Student: The target is a GNAT family N-acetyltransferase from Actinomycetes, possibly just one domain of it. Its sequence is: MENSGTEKSRQTNGAPGVDLGRSPRVVLRRITSHDQDEFLERVRATAGLNLPATPEAFQTFLGRFDEGRSAEGLLICLRDTGAIAGNININSIIRGRFQNGSLGYAAFAPYAGRGYMSEGLGLVLRHAFDELRLHRLEAQISPENKASIKLVQRHGFRYEGYSPDLLFIDGAWRGHDRWALTNDMHGIVPDAPHPTLPDR

The starting design is a 78-residue minibinder: PSPAEIMFQILVQMYQRMQQMRQYFYQQLFNAANSGDSSSSDGAEFKEEYEQFEKAFKAFKEMFENYDDYDPAADDDE

Predicted complex (target, then binder):
Amino acid sequence: MENSGTEKSRQTNGAPGVDLGRSPRVVLRRITSHDQDEFLERVRATAGLNLPATPEAFQTFLGRFDEGRSAEGLLICLRDTGAIAGNININSIIRGRFQNGSLGYAAFAPYAGRGYMSEGLGLVLRHAFDELRLHRLEAQISPENKASIKLVQRHGFRYEGYSPDLLFIDGAWRGHDRWALTNDMHGIVPDAPHPTLPDR
Amino acid sequence: PSPAEIMFQILVQMYQRMQQMRQYFYQQLFNAANSGDSSSSDGAEFKEEYEQFEKAFKAFKEMFENYDDYDPAADDDE
């Protein structure tokens, strides 16, 4: 009879995501099933996050990411320990004449407030513009969320307007401020052909 | 307006709603683990609405993306 009591680890839960870039203190990488337990621990320990807090929700969340075809889930990890400090996702990637992605992000306790998310966003911008070849990134931020607004302002995002009464949730119609950064603001020559329409 | 401009306007409207619906969908998944009350019933109805809208959005997104890839010279037999 095979002795299954010596099964030590579930090595089949996947490998860490590919390294997508580094800054002095953090590394950017894709979220994979390997990250489930630490990710859930971070979400549960950090109040008020709009992220999955159960294994079932995590798998639904993870299943939406397809390496930047329509969405990409990214982790901001400490360079020295590998610890997950935050999450930045590029959602609803739309190609064609739009070439846009929408950012969602959260800093995890105990790493919040240390500038890791600012370093991480810088890496995400480089990845999105240089590797994914997007034209525009946006963040829909509640007007009350001053920390999020300051973060995107620090990286040169421009306020584009307010979208009032967009969705009825929790007993009220809710809207968001729209902040965006285009690739030309990131360094594209102004008269260059549109990077996503064919000169092909 | 051109067909491409109309498609883009529709896409942008769906996209904006999709982003907020996604945020709320994940919030409801959160809350379902902690509750079995009437918000669970609302969550089930919203989950269905979200999934239907997401399916429509994905179909429209693909049509929009393929429109920009159209090459009239390559599509002569139509």

Where does it sit?

Tutor: Its two helices lie across a site that includes the target's loop around I94 and F98, strand residues such as E138, L166 and L167, and the stretch from N50 to R64. Every structure here, and every binding outcome drawn from it, is computed rather than measured.

Student: Is binding impaired by the binder mutations M18T+K61Y?

Tutor: Yes, it's predicted to be impaired. M18, on the binder's first helix, only grazes target S92, while K61, on the second, lies against target I94 and hydrogen-bonds to the backbone of I93. A bulky ring may fit poorly there, but the variant can't be placed reliably, and either mutation could be responsible. The start remains the running best.

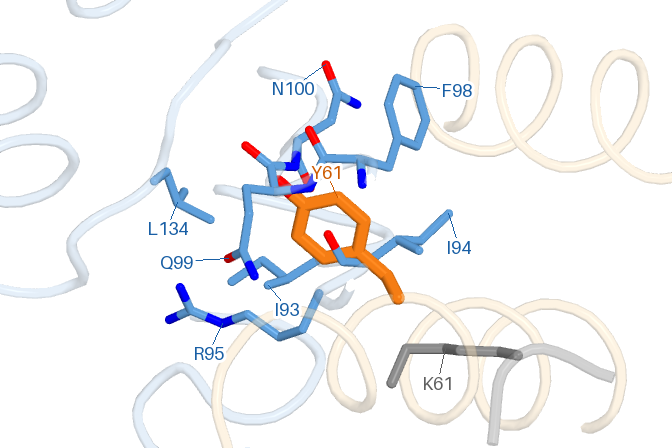
K61Y overlaid on the earlier pose near target I93, I94 and R95, with the old side chain gray, the new one orange and target residues blue. Dashes in these pictures mark polar contacts in a single prediction; the text goes by what most predictions agree on, which may be fewer bonds.

Student: Does F30Y+D68E strengthen or weaken the complex?

Tutor: It weakens it greatly in the prediction. Binder F30 nestles among target V43, N50, L51 and A53, and binder D68, in a loop, forms a salt bridge and a hydrogen bond with target R97. A hydroxyl may be unwelcome in that mostly nonpolar patch, or the longer acid may miss its partner, though no dependable structure shows either.

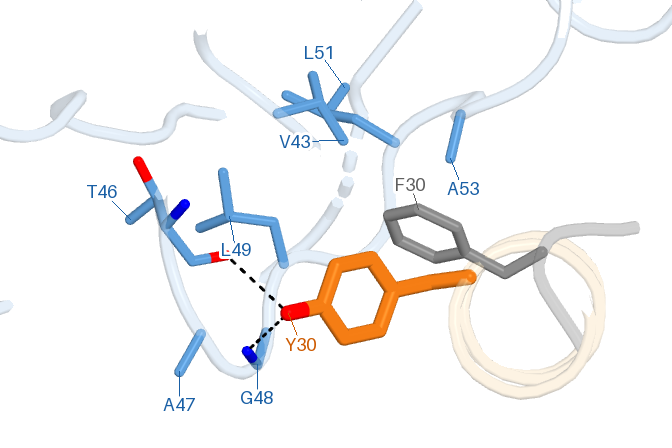
F30Y beside target V43, L51 and A53.

Student: What about Y26K+F30A? Is it worth it?

Tutor: Probably not; binding is predicted to fall. Binder Y26 rests on target F61 and R64, so lysine would bring a positive charge near that arginine, while alanine removes the ring at binder position 30. Lost packing is a plausible cause, but the new contacts are uncertain.

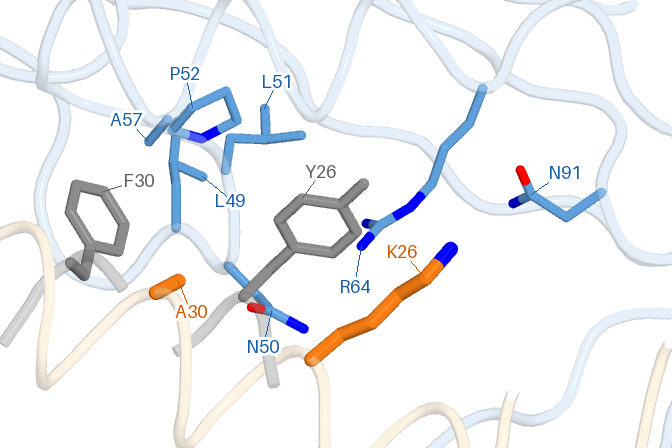
Y26K+F30A with target N50, L51, A57 and R64.

Student: Does L29K+Y50K leave binding unchanged?

Tutor: Yes, predicted binding is essentially unchanged. Binder L29 touches target A57, and binder Y50 just brushes target R64. Neither lysine finds a steady partner, which suggests the old contacts contribute little. The pair isn't carried forward.

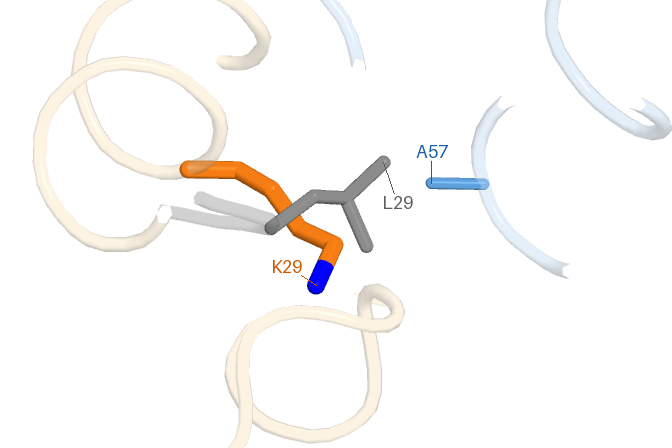
L29K next to target A57.

Student: Is binding impaired by Y15F+A33V?

Tutor: Yes, severely, according to the prediction. Binder Y15 sits among target S92, I94 and F98 and hydrogen-bonds to N100 and E138; phenylalanine lacks the hydroxyl for that. Binder A33 hardly reaches target T54, but valine is bulkier and less suited to a helix. With no trustworthy placement, either could explain the drop.

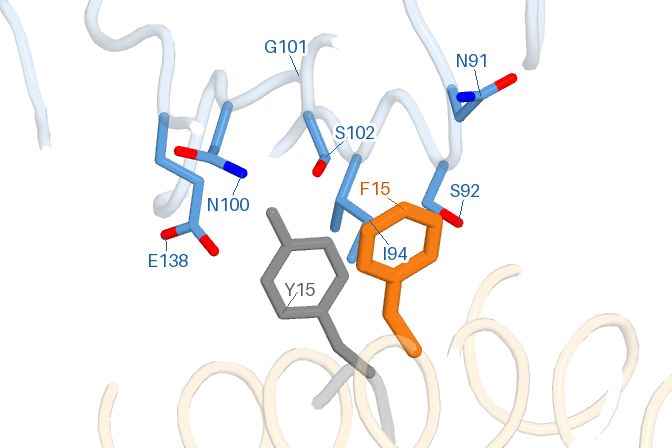
Y15F overlaid on the earlier pose among target S92, I94, N100 and E138.

Student: Does Y15A+R22Q strengthen or weaken the complex?

Tutor: It does neither in the prediction, so the start stays. The binder shifts, and its A15 keeps only the contact with target F98. Binder Q22 preserves the hydrogen bond to target S92 while removing a positive charge near target R64. That relief may offset the lost ring; at least in this pairing, tyrosine is dispensable.

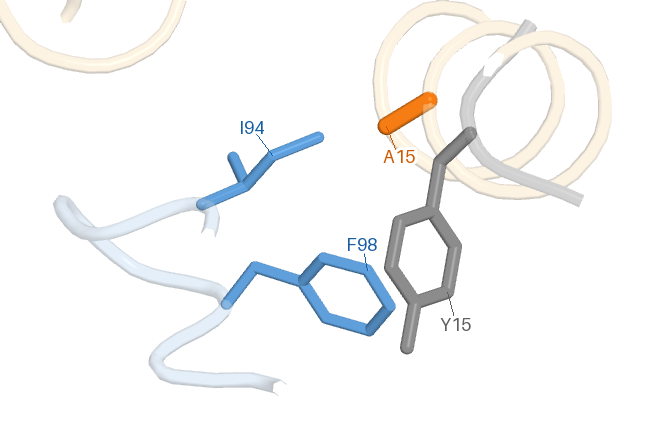
Y15A near target I94 and F98, with the old binder overlaid on the new pose.

Student: Is Q16R+Y26F worth making?

Tutor: Not for binding; no real change is expected, and neither mutation is kept. Binder Q16 leans on target L166. Arginine instead forms a salt bridge with target E138, but lies near target R136 and R178, so attraction and repulsion may cancel. Binder F26 still rests on target R64, though no longer on F61.

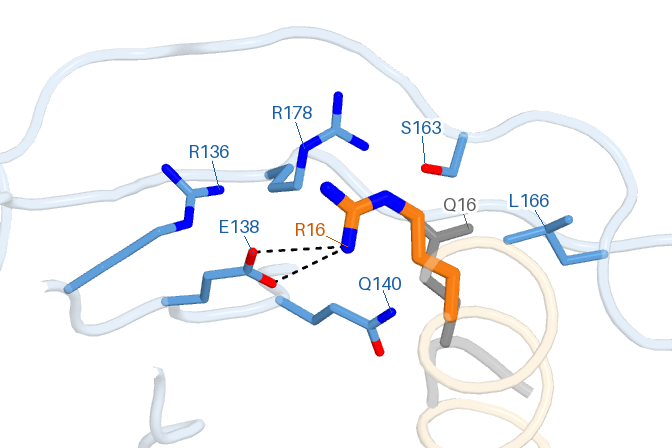
Q16R among target R136, E138, L166 and R178.

Student: Does Y24H+Y26A leave binding unchanged?

Tutor: No, predicted binding goes down sharply. Binder Y24 lies against target I169, and histidine offers a smaller, more polar ring. Alanine at binder position 26 removes the ring that meets target F61 and R64. Both could cost packing, but the variant's position is too uncertain to tell.

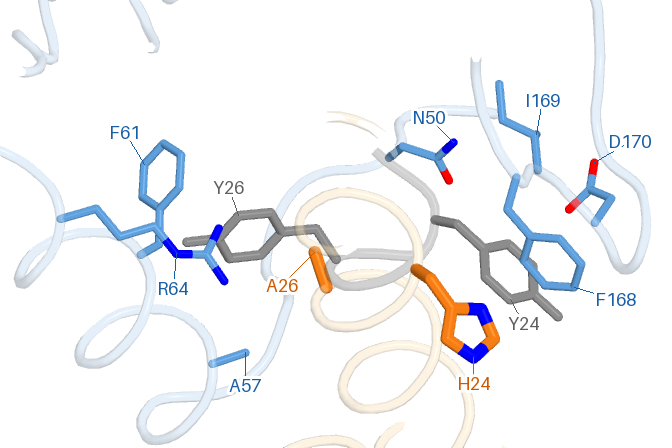
Y24H+Y26A with target F61, R64, I169 and D170.

Student: Is binding impaired by Y15P+R22E?

Tutor: Yes, weaker binding is predicted. Glutamate might seem a good neighbour for target R64, but proline removes the aromatic ring of binder Y15 and tends to disrupt helices. Distortion of the first helix is a reasonable guess, without a reliable complex to confirm it.

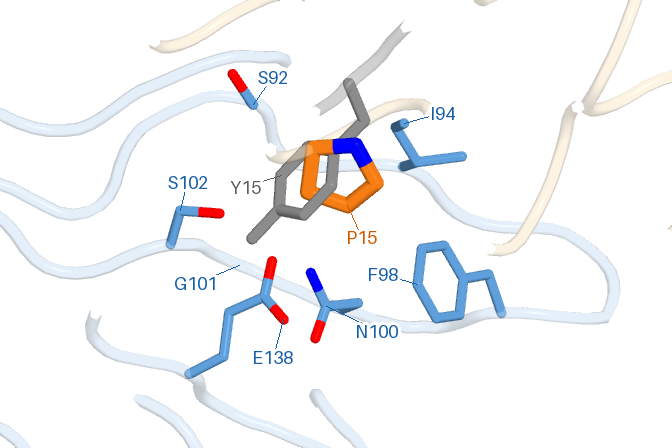
Y15P near target S92, I94, F98 and N100.

Student: Does F25W+L29R strengthen or weaken the complex?

Tutor: It's predicted to weaken it a great deal. Binder F25 only skims target T60, and binder L29 touches target A57. Those light contacts don't explain so large a loss, especially as the variant with L29K holds level, and no clear new arrangement emerges.

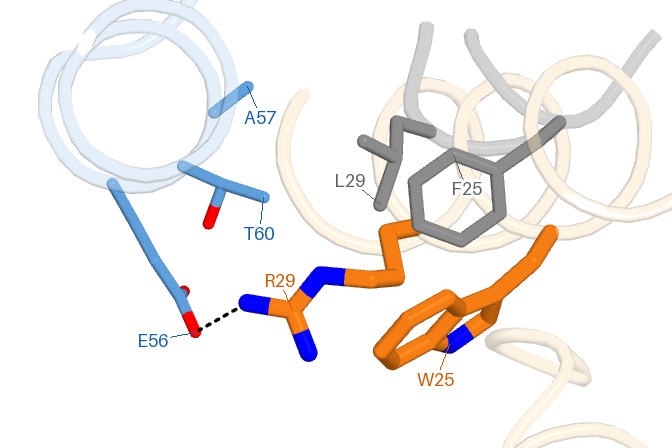
F25W+L29R beside target E56, A57 and T60.

Student: I'm thinking about M18L+Y24F. Worth it?

Tutor: Probably not; binding is expected to fall. Both mutations look mild: binder M18 scarcely meets target S92, and binder Y24, against target I169, loses only its hydroxyl. Yet the variant settles into no convincing position, and the cause is unclear.

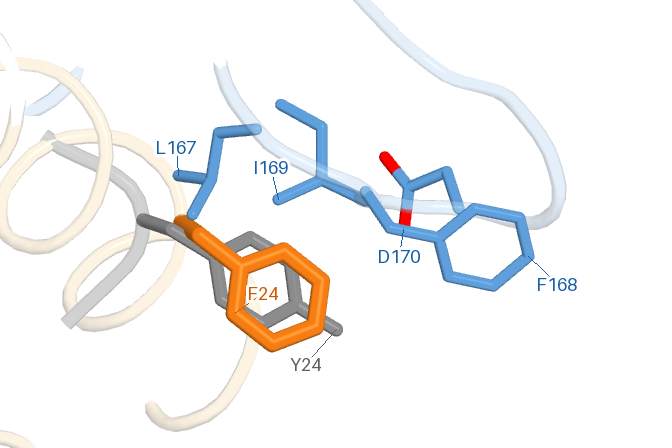
Y24F overlaid on the earlier pose near target L167, I169 and D170.

Student: Does F64Y+D68N leave binding unchanged?

Tutor: No, modelled binding drops steeply. Binder F64, on the second helix, presses against target I94, R97 and F98, where an added hydroxyl could be buried without a partner. Asparagine at binder position 68 lacks the charge for the salt bridge with target R97. Either might hurt, though the new contacts can't be resolved.

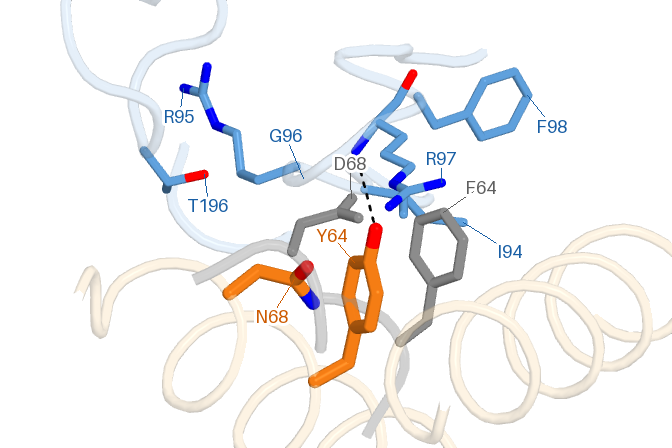
F64Y+D68N against target I94, G96, R97 and F98.

Student: Is binding impaired by R17K+Q20M?

Tutor: Not at all; it's predicted to be greatly enhanced, and this variant becomes the running best. Binder Q20, on the first helix, touches target L166, L167 and H176, hydrogen-bonding to H176 and the L167 backbone. Methionine gives up those bonds but keeps the neighbours and also reaches target I169 and R174. A flexible, nonpolar side chain probably suits this greasy patch better. Binder K17 also settles against target L166, which arginine only grazed, so the gain belongs to the pair.

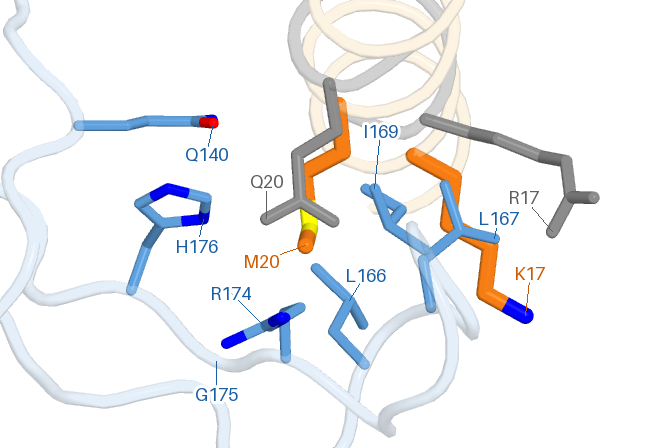
R17K+Q20M with target L166, L167, I169, R174 and H176.

Student: On that new background, does K17R+Y24F strengthen or weaken the complex?

Tutor: Neither, as computed, so the running best stands. Binder R17 keeps the contact with target L166, and binder F24 keeps that with target I169. Restoring arginine at no apparent cost hints that M20 drives the earlier gain, although Y24F complicates the comparison. The hydroxyl of binder Y24 seems unnecessary here.

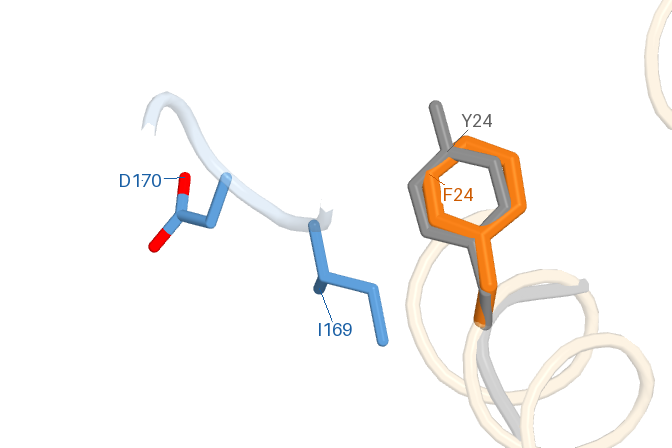
Y24F beside target I169 and D170.

Student: And Q16H+Y26F, is that worth it?

Tutor: Probably, yes. A gain in binding is predicted, and both mutations are kept. Before the change, binder Q16 touches and hydrogen-bonds to target R178. Histidine stays against R178 but hydrogen-bonds to target E138. Being mostly neutral, it may engage that acid without the repulsion arginine meets. Binder F26 still lies on target R64, minus the tyrosine's hydrogen bond, and binder Y67 gains a contact with target R97. Y26F brings no gain alongside Q16R, which points toward histidine, but the backgrounds differ.

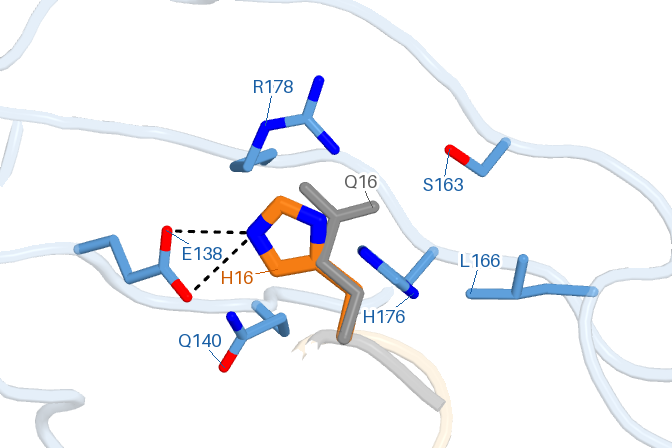
Q16H among target E138, Q140, L166 and R178.

Student: Which design is best overall?

Tutor: The one carrying Q16H+R17K+Q20M+Y26F. It has a confidently modelled interface and is predicted to bind far better than the start. Its sequence is: PSPAEIMFQILVQMYHKMQMMRQYFFQQLFNAANSGDSSSSDGAEFKEEYEQFEKAFKAFKEMFENYDDYDPAADDDE

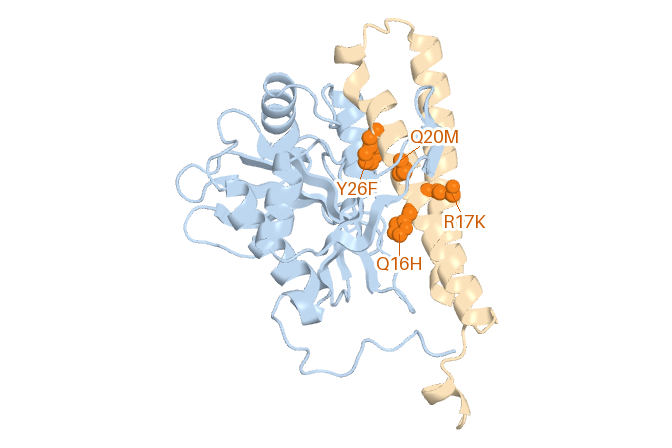
The final complex, with the target pale blue, the binder pale orange and the side chains that differ from the start as orange spheres.

Student: So what does this target want from a binder?

Tutor: On the binder's first helix, the predictions favor nonpolar methionine at 20 against target L166, L167 and H176, and a mostly neutral hydrogen-bonding ring at 16 between target E138 and R178. Lysine or arginine serves at binder position 17. They also favor keeping aromatic rings at binder positions 24, 26 and 30, facing target I169, R64 and L51 respectively. Binder Y15 makes many contacts, though alanine is tolerated alongside R22Q.

Further along, they favor retaining binder K61, F64 and D68, which offer the target's I93 to F98 loop a hydrogen-bond donor, a nonpolar ring and a short acid.

Things to avoid in the binder include proline in the first helix, stripping the rings at 26 or 30, adding hydroxyls at 30 or 64, and altering the acid at 68. Each warning comes from paired mutations, so blame on any single one remains an inference.